Engineer: The target is a clan AA aspartic protease from Planctomycetia, possibly just one domain of it, and the starting design is an 86-residue minibinder.

Target: MIRGIVTSSEGIVQLSVFGKRGQQETVEAIVDTGYDGYLTLPPTMIRELELRWISFGDATLADGSEIEFDVHEGEVLWDRRRVLISIDSSDSTPLVGMQLLEGFELTMQVRQNGPVLIKRMKPPSKKPRRRR

Starting design: RFRLEREEERRAYLPAFEAIADNGTNEELRELLRAMREAHGMPLDDGAHRFVSALALGDEPSPEDRAAFIAVMRERIAEVRRELAQ

Modelled complex:
Amino acid sequence: MIRGIVTSSEGIVQLSVFGKRGQQETVEAIVDTGYDGYLTLPPTMIRELELRWISFGDATLADGSEIEFDVHEGEVLWDRRRVLISIDSSDSTPLVGMQLLEGFELTMQVRQNGPVLIKRMKPPSKKPRRRR
Amino acid sequence: RFRLEREEERRAYLPAFEAIADNGTNEELRELLRAMREAHGMPLDDGAHRFVSALALGDEPSPEDRAAFIAVMRERIAEVRRELAQ
Repeated sequence: MIRGIVTSSEGIVQLSVFGKRGQQETVEAIVDTGYDGYLTLPPTMIRELELRWISFGDATLADGSEIEFDVHEGEVLWDRRRVLISIDSSDSTPLVGMQLLEGFELTMQVRQNGPVLIKRMKPPSKKPRRRR
Repeated sequence: RFRLEREEERRAYLPAFEAIADNGTNEELRELLRAMREAHGMPLDDGAHRFVSALALGDEPSPEDRAAFIAVMRERIAEVRRELAQ
């Protein structure tokens, strides 16, 4: 389970990001269900972690404008597991997107200091029924 | 931003790719990479990755990393030219 907090009308979580040579940074990120990627990081952190460039990215914003960005790769600690993900370069505050949330239930009580809970969804249960 | 939609268009753009690889600015070289990956694919070695990474971060790439990127691009252009000549 990942836990965070609502502050200033934003759901905030922390995660560790690992660099190419095992460097580690703790990142505060906004949970953003409107972002369809995994994680955004600022170029300064991408440089410090030495994250490998892998591709170009393009996105269409809500106002119809298009942006271009660079895509890197890195490992994160997500729900106690190391996961290799793509990381989009952005000067803004880090975002956690729908690809990291895939397979999780997101719950937020949207109030100052309200909890953010990100809980792995269980597969359909196959518990044996008790026989009598 | 270039898109290459048809095979004959892809063949027609190879001389332009060579001119950019020979004389392009860092930004033109980055856009050449985008076009080559879309049209033909292009793997990068470590030096070529360092060039692209530097530009992605707003840094000035070293002359060595720029030269490594150009070498990889020239090899890829030559390979594509041979493939299209068949």

How does it sit?

Analyst: Mainly through helices 2 and 3. From helix 2, the binder's R30, L33, R34 and R37 cover the target's W53 and F56, with salt bridges to the target's D58, E68 and D70. Helix 3 runs from the target's R52 and W53 to its P43 and R47. Every structure and every effect on binding here comes from a prediction model, not a measurement.

Engineer: The first variant pairs R37S with L57N. R37 lies against the target's W53 and hydrogen-bonds to its I54 backbone, while L57 nestles among its P43, I46 and R47. Does this cost us binding?

Analyst: Yes, a large loss is predicted, with no reliable placement of the binder. Polar asparagine probably suits leucine's greasy patch poorly, though either mutation could be responsible.

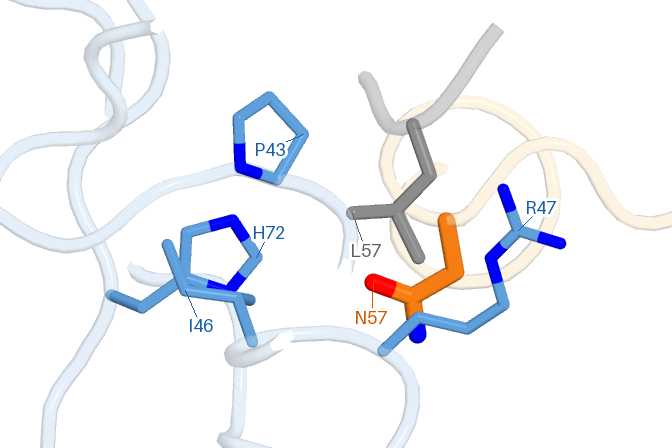
L57N beside the target's P43, I46, R47 and H72, with the old side chain gray, the new one orange and target residues blue. Here and below, any dashes link polar atoms that lie close in one sampled model; the text follows the consensus of the predictions, so the two can differ.

Engineer: D46 has no steady target contact, and D59 forms a salt bridge with the target's R47. Does binding get worse or better with D46P and D59R?

Analyst: Much worse, most likely, and the model cannot settle on a complex. Arginine would face another positive charge, and proline may disturb helix 3. We keep the starting design.

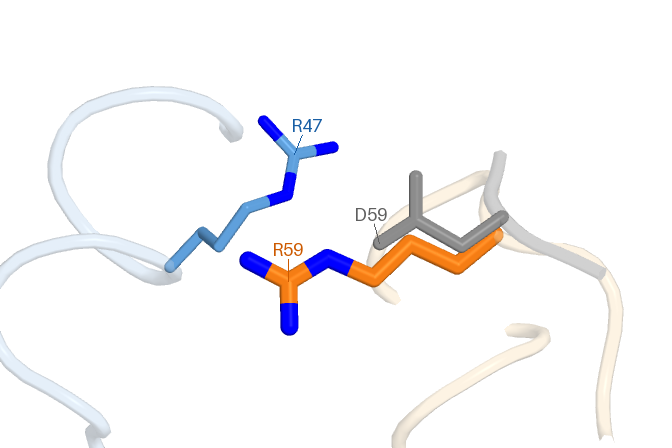
D59R near the target's R47, with the variant laid onto the earlier pose.

Engineer: The binder's V52 rests on the target's W53. Classify the effect of V52A on binding as increased, decreased or unchanged.

Analyst: Increased, by prediction, so this becomes the working design. Alanine still touches W53, and the binder's S53 gains a hydrogen bond to that tryptophan's backbone. H49 stops leaning on W53, and the binder's E31 no longer sits near the target's like-charged E68. The smaller side chain may let helix 3 settle closer.

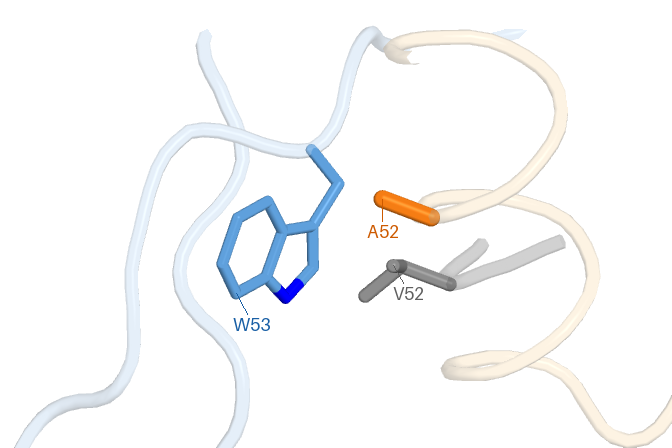
V52A beside the target's W53.

Engineer: S53V replaces the serine making that backbone hydrogen bond. Tell me if it compromises binding.

Analyst: Yes, severely in the prediction, which yields no trustworthy arrangement. Valine cannot make serine's hydrogen bond, and its branched shape may not fit among the present neighbours.

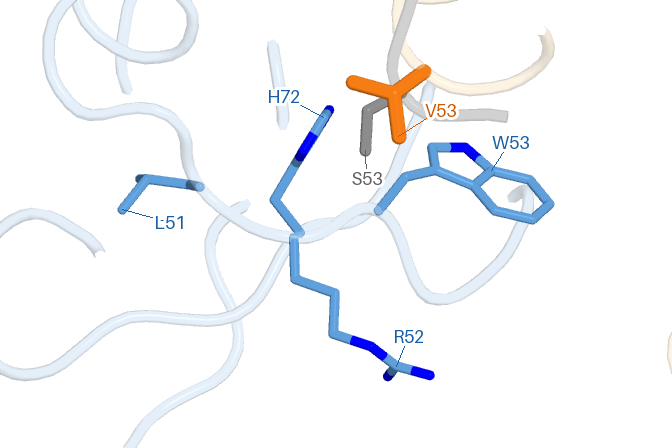
S53V with the target's L51, R52, W53 and H72.

Engineer: Now S53V comes with H49N. The histidine touches the target's R52 and hydrogen-bonds to both R52 and the W53 backbone. Does the pair cost us anything?

Analyst: No, it gains predicted binding and becomes the working design. N49 keeps the backbone bond and contacts R52 and W53, while V53 fits against the target's R52, W53 and H72. The binder's L44 gains a backbone hydrogen bond to R52, though its R50 nears the target's like-charged K20. Since valine alone loses, the smaller asparagine one helical turn away may make room for it. H49N by itself is untested.

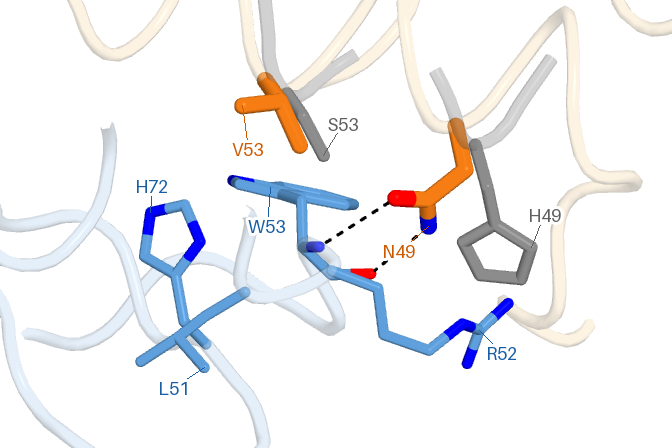
S53V and H49N with the target's L51, R52, W53 and H72.

Engineer: R37 now lies on the target's F56, and A56 against its D70. Is binding worse or better with R37I and A56N?

Analyst: Far worse, most likely; the docking becomes uncertain. Asparagine may crowd a spot that fits alanine, but the isoleucine could also be to blame.

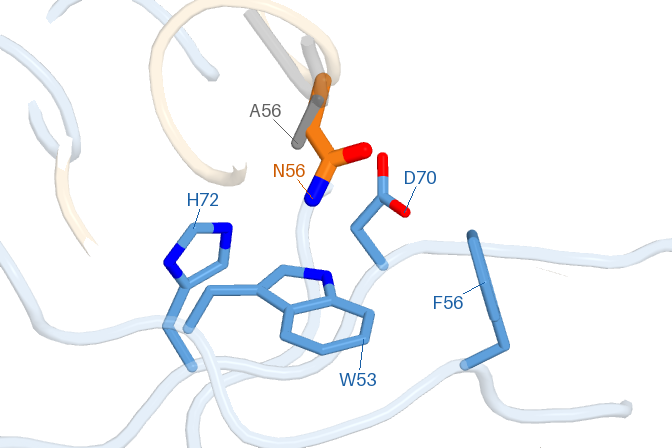
A56N among the target's W53, F56, D70 and H72.

Engineer: L44 touches the target's W53 and bonds through its backbone to R52, while D59 pairs with R47. How would you classify L44D with D59Q?

Analyst: Sharply decreased in the model, with no dependable binding geometry. Plausibly, both a charge beside the tryptophan and the loss of R47's acidic partner hurt.

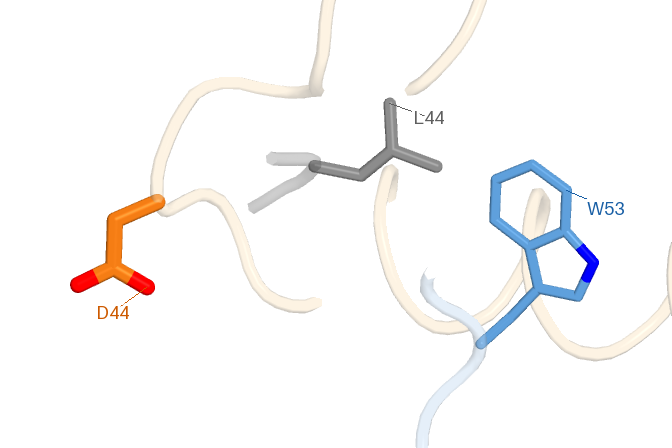
L44D near the target's W53, with the variant laid onto the earlier pose.

Engineer: Take R1K, L33M, N49L and A56F. R1 pairs with the target's E68, L33 touches its W53 and F56, N49 engages its R52 and W53, and A56 meets its D70. Tell me if binding is compromised.

Analyst: Yes, predicted binding falls steeply, and no convincing complex emerges. Leucine cannot supply asparagine's hydrogen bond, and phenylalanine may be too large, but these effects can't be separated.

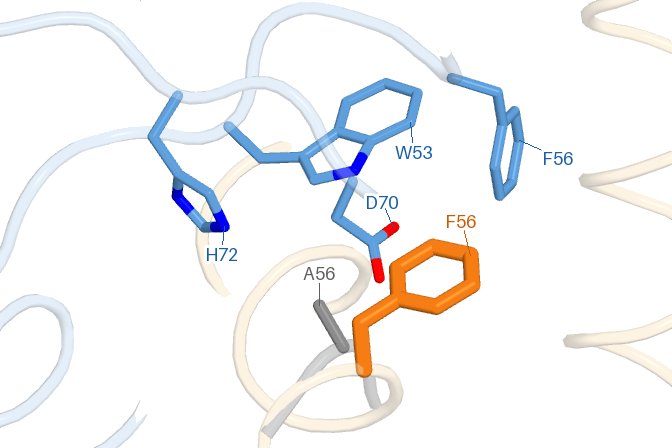
A56F with the target's W53, F56, D70 and H72, the variant laid onto the earlier pose.

Engineer: G41 sits in a loop, without steady target contact. Does G41V cost us anything?

Analyst: Yes, predicted binding drops. Valine makes no steady contact either. The binder's R1 loses its salt bridge to E68, while its D45 gains one to R52 and its R50 leaves K20. These mixed shifts don't clearly explain the loss; perhaps the loop needs glycine's backbone freedom.

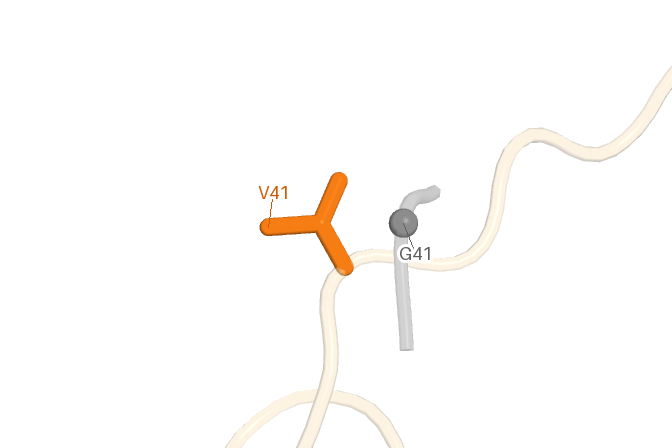
G41V, with no target residue close enough to draw.

Engineer: Next come R3S, F17L, N26D and R37S. Of the old residues, only R37 steadily touches the target, at F56. Worse or better?

Analyst: Better, most likely, and this becomes the working design. S37 only grazes F56 and the others stay off the interface, so contacts don't explain the gain and no single mutation earns the credit. Arginine looks dispensable here, which casts suspicion on L57N in the first variant, although that background differs.

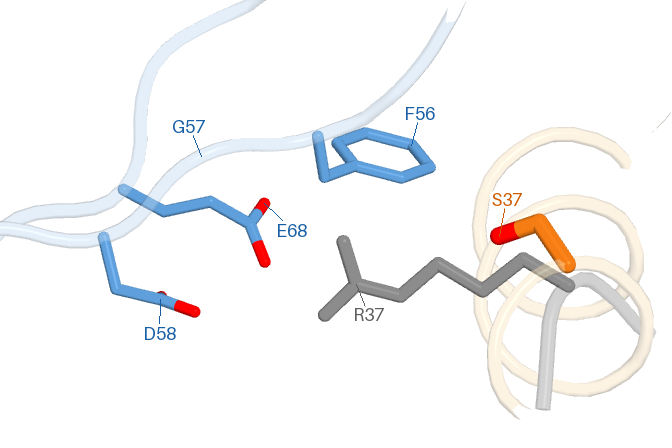
R37S with the target's F56, G57, D58 and E68.

Engineer: Neither E8 in helix 1 nor A39 in a loop holds a target contact. Classify E8D with A39V.

Analyst: Essentially unchanged, by prediction. Both new residues also stay clear of the target, which probably explains it. The working design stands.

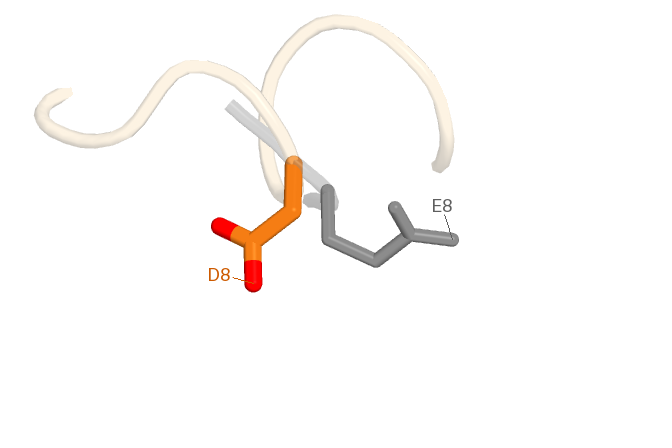
E8D, with no target residue within drawing range.

Engineer: E5 in a loop and P63 in helix 4 also lack steady contacts. Tell me if E5A with P63E compromises binding.

Analyst: No, predicted binding is intact. Neither replacement engages the target, so these sites seem tolerant. Without a gain, we don't keep them.

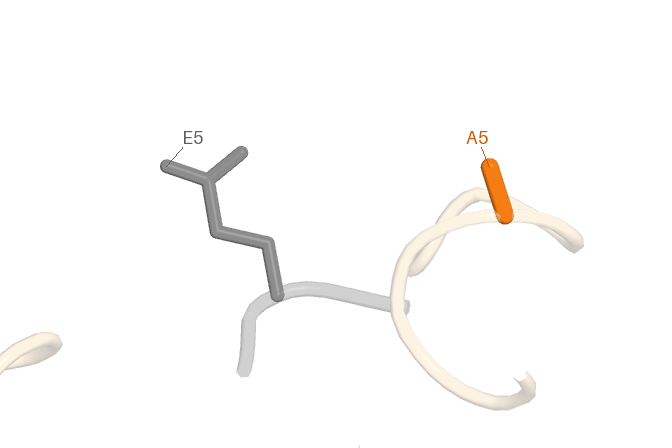
E5A, with the old binder laid onto the new pose and no target residue near enough to show.

Engineer: Does D59H alone, replacing the aspartate paired with the target's R47, cost us binding?

Analyst: Yes, the computed loss is large. Histidine still touches R47 and hydrogen-bonds to it, but the salt bridge is gone. This isolated mutation suggests that the negative charge matters, and that a hydrogen bond is no substitute.

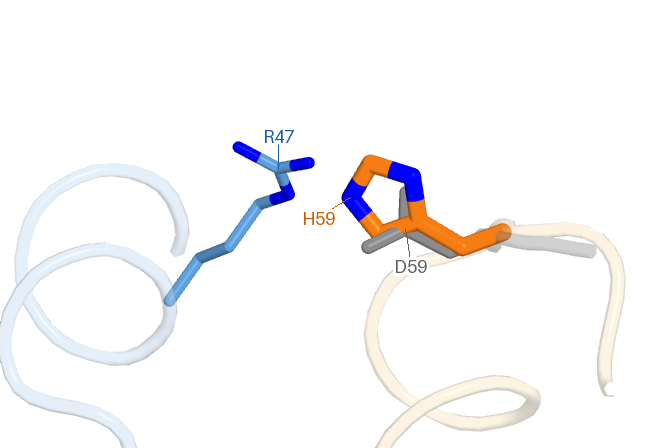
D59H beside the target's R47.

Engineer: Consider R30H, L33Y, R34A and L44R. Both arginines lie on the target's F56, R30 pairing with its D70 and R34 with its E68. L33 touches its W53 and F56, and L44 its R52 and W53. Worse or better?

Analyst: Much worse, most likely, and the binder sits differently. H30 meets the target's I54, Y33 and A34 touch W53, and R44 reaches F56 and forms salt bridges with D58 and E68. The new bridges apparently cannot replace the original fit of helix 2.

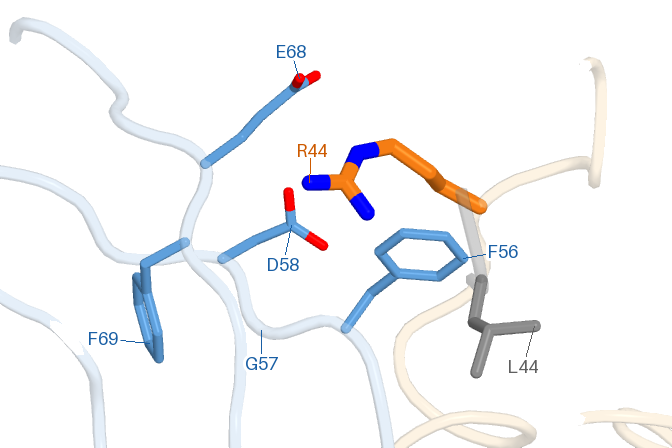
L44R with the target's F56, G57, D58, E68 and F69, the old binder laid onto the new pose.

Engineer: Classify R30Y, L33W, S37V and D59Y together. R30 engages the target's F56 and D70, L33 its W53 and F56, and D59 its R47, while S37 just brushes F56.

Analyst: Greatly decreased in the prediction, with no credible placement. The mutations remove the charges facing D70 and R47, and the large rings may crowd the target's own aromatics.

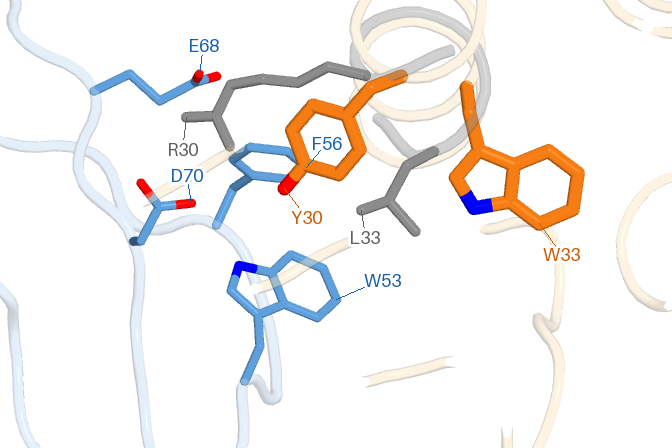
R30Y and L33W with the target's W53, F56, E68 and D70, the variant laid onto the earlier pose.

Engineer: V53 fits against the target's R52, W53 and H72, and D59 pairs with its R47. Tell me if V53A with D59K compromises binding.

Analyst: Yes, predicted binding weakens. Alanine only skims the target's L51 and W53, and lysine sets a positive charge against R47; both probably contribute. The binder's L57 gains contact with I46 and H72, and its D45 replaces D46 as R52's partner. That readjustment may be why the loss is milder than with D59H.

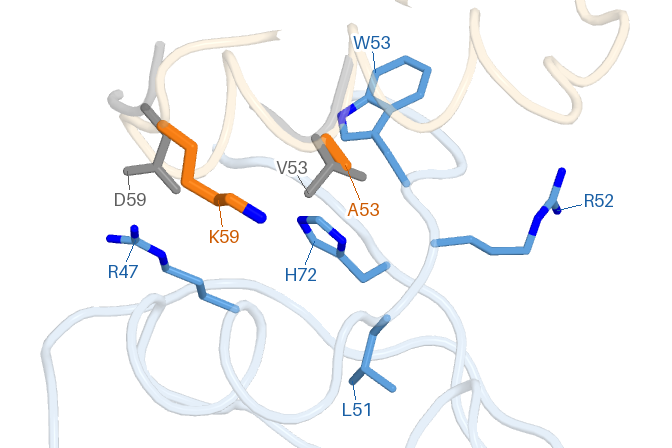
V53A and D59K with the target's R47, L51, R52, W53 and H72.

Engineer: Does E5A by itself, at that loop position without steady contacts, cost us anything?

Analyst: No cost; modelled binding holds. Alanine stays off the target, and although L57 picks up the target's I46, there is no clear gain. The working design stays.

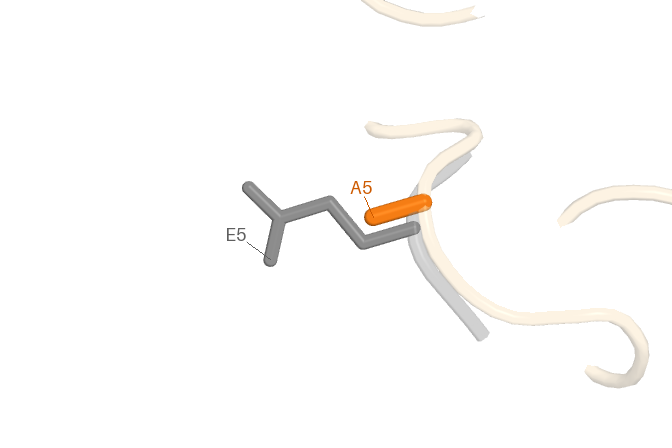
E5A on its own, with no target residue close enough to draw.

Engineer: What about D45N, A56V, L57I and D59S? D45 grazes the target's R52, A56 meets its D70, L57 touches its P43 and R47 with a backbone bond to the latter, and D59 pairs with R47. Worse or better?

Analyst: Far worse, most likely. N45 still grazes R52, V56 adds contact with W53, and D46 gains a bridge to the target's K20. But I57 keeps its packing without the backbone bond, S59 hardly reaches R47, and V53 loses R52. The loosened hold on R47 is a likely cause.

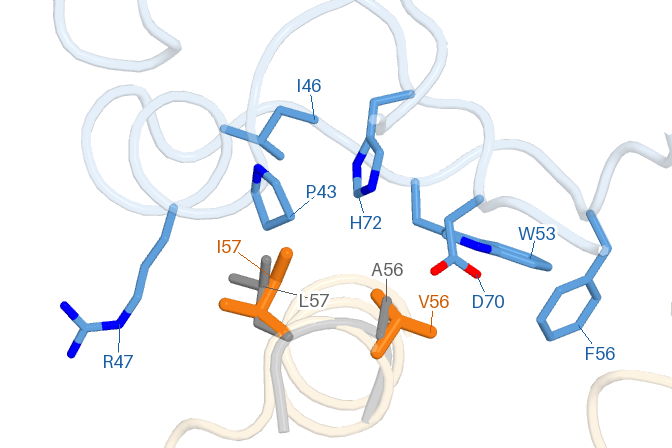
L57I and A56V with the target's P43, I46, R47, W53, F56, D70 and H72.

Engineer: R34 engages the target's F56 and E68, L44 its R52 and W53, and A56 its D70, while D46 now forms a salt bridge with R52. Classify R34Y, L44F, D46L and A56E.

Analyst: Heavily decreased, by prediction, and the binder's position is unresolved. The charges facing E68 and R52 disappear, and glutamate would confront the acidic D70. Any of these could contribute.

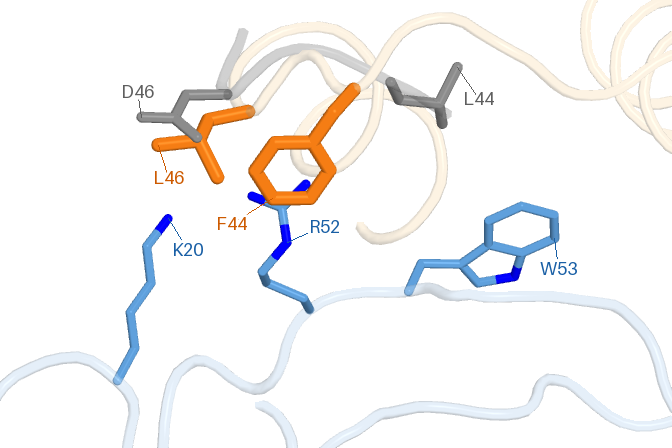
L44F and D46L with the target's K20, R52 and W53, the variant laid onto the earlier pose.

Engineer: Which design comes out best overall?

Analyst: The working design carrying R3S, F17L, N26D, R37S, H49N, V52A and S53V. It has a confidently modelled interface and is predicted to bind far better than the start.

Final design: RFSLEREEERRAYLPALEAIADNGTDEELRELLRAMSEAHGMPLDDGANRFAVALALGDEPSPEDRAAFIAVMRERIAEVRRELAQ

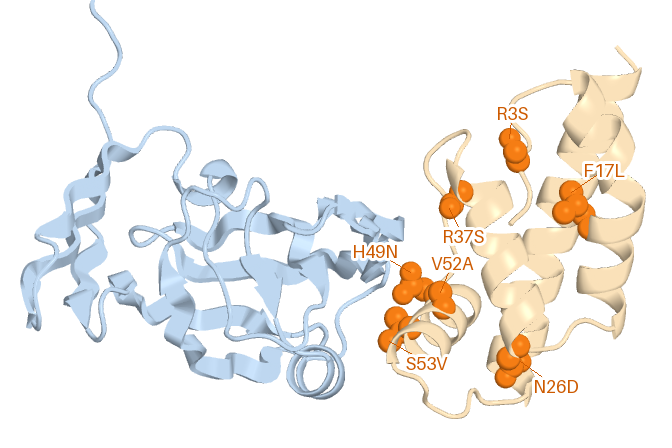
The final complex, target pale blue and binder pale orange, with side chains that differ from the start as orange spheres.

Engineer: So what does this target want from a binder?

Analyst: The predictions favor a snug cover over the target's W53 and F56, ringed by complementary charges. On the binder, that means leucines at 33 and 44, a small alanine at 52, and valine at 53 together with asparagine at 49, which hydrogen-bonds to the W53 backbone. Alanine at 56 and leucine at 57 continue that surface toward the target's D70, P43 and R47.

For charge, they favor binder arginines at 1 and 34 facing E68 and at 30 facing D70, with aspartates at 46 facing R52 and at 59 facing R47. Position 59 has the clearest evidence, since every variant replacing it loses predicted binding.

They argue against valine at 53 beside histidine at 49, and against valine in place of the loop's G41. Larger residues at 33 and 56, or charged ones at 44, also look best avoided, though that evidence comes only from combined mutations.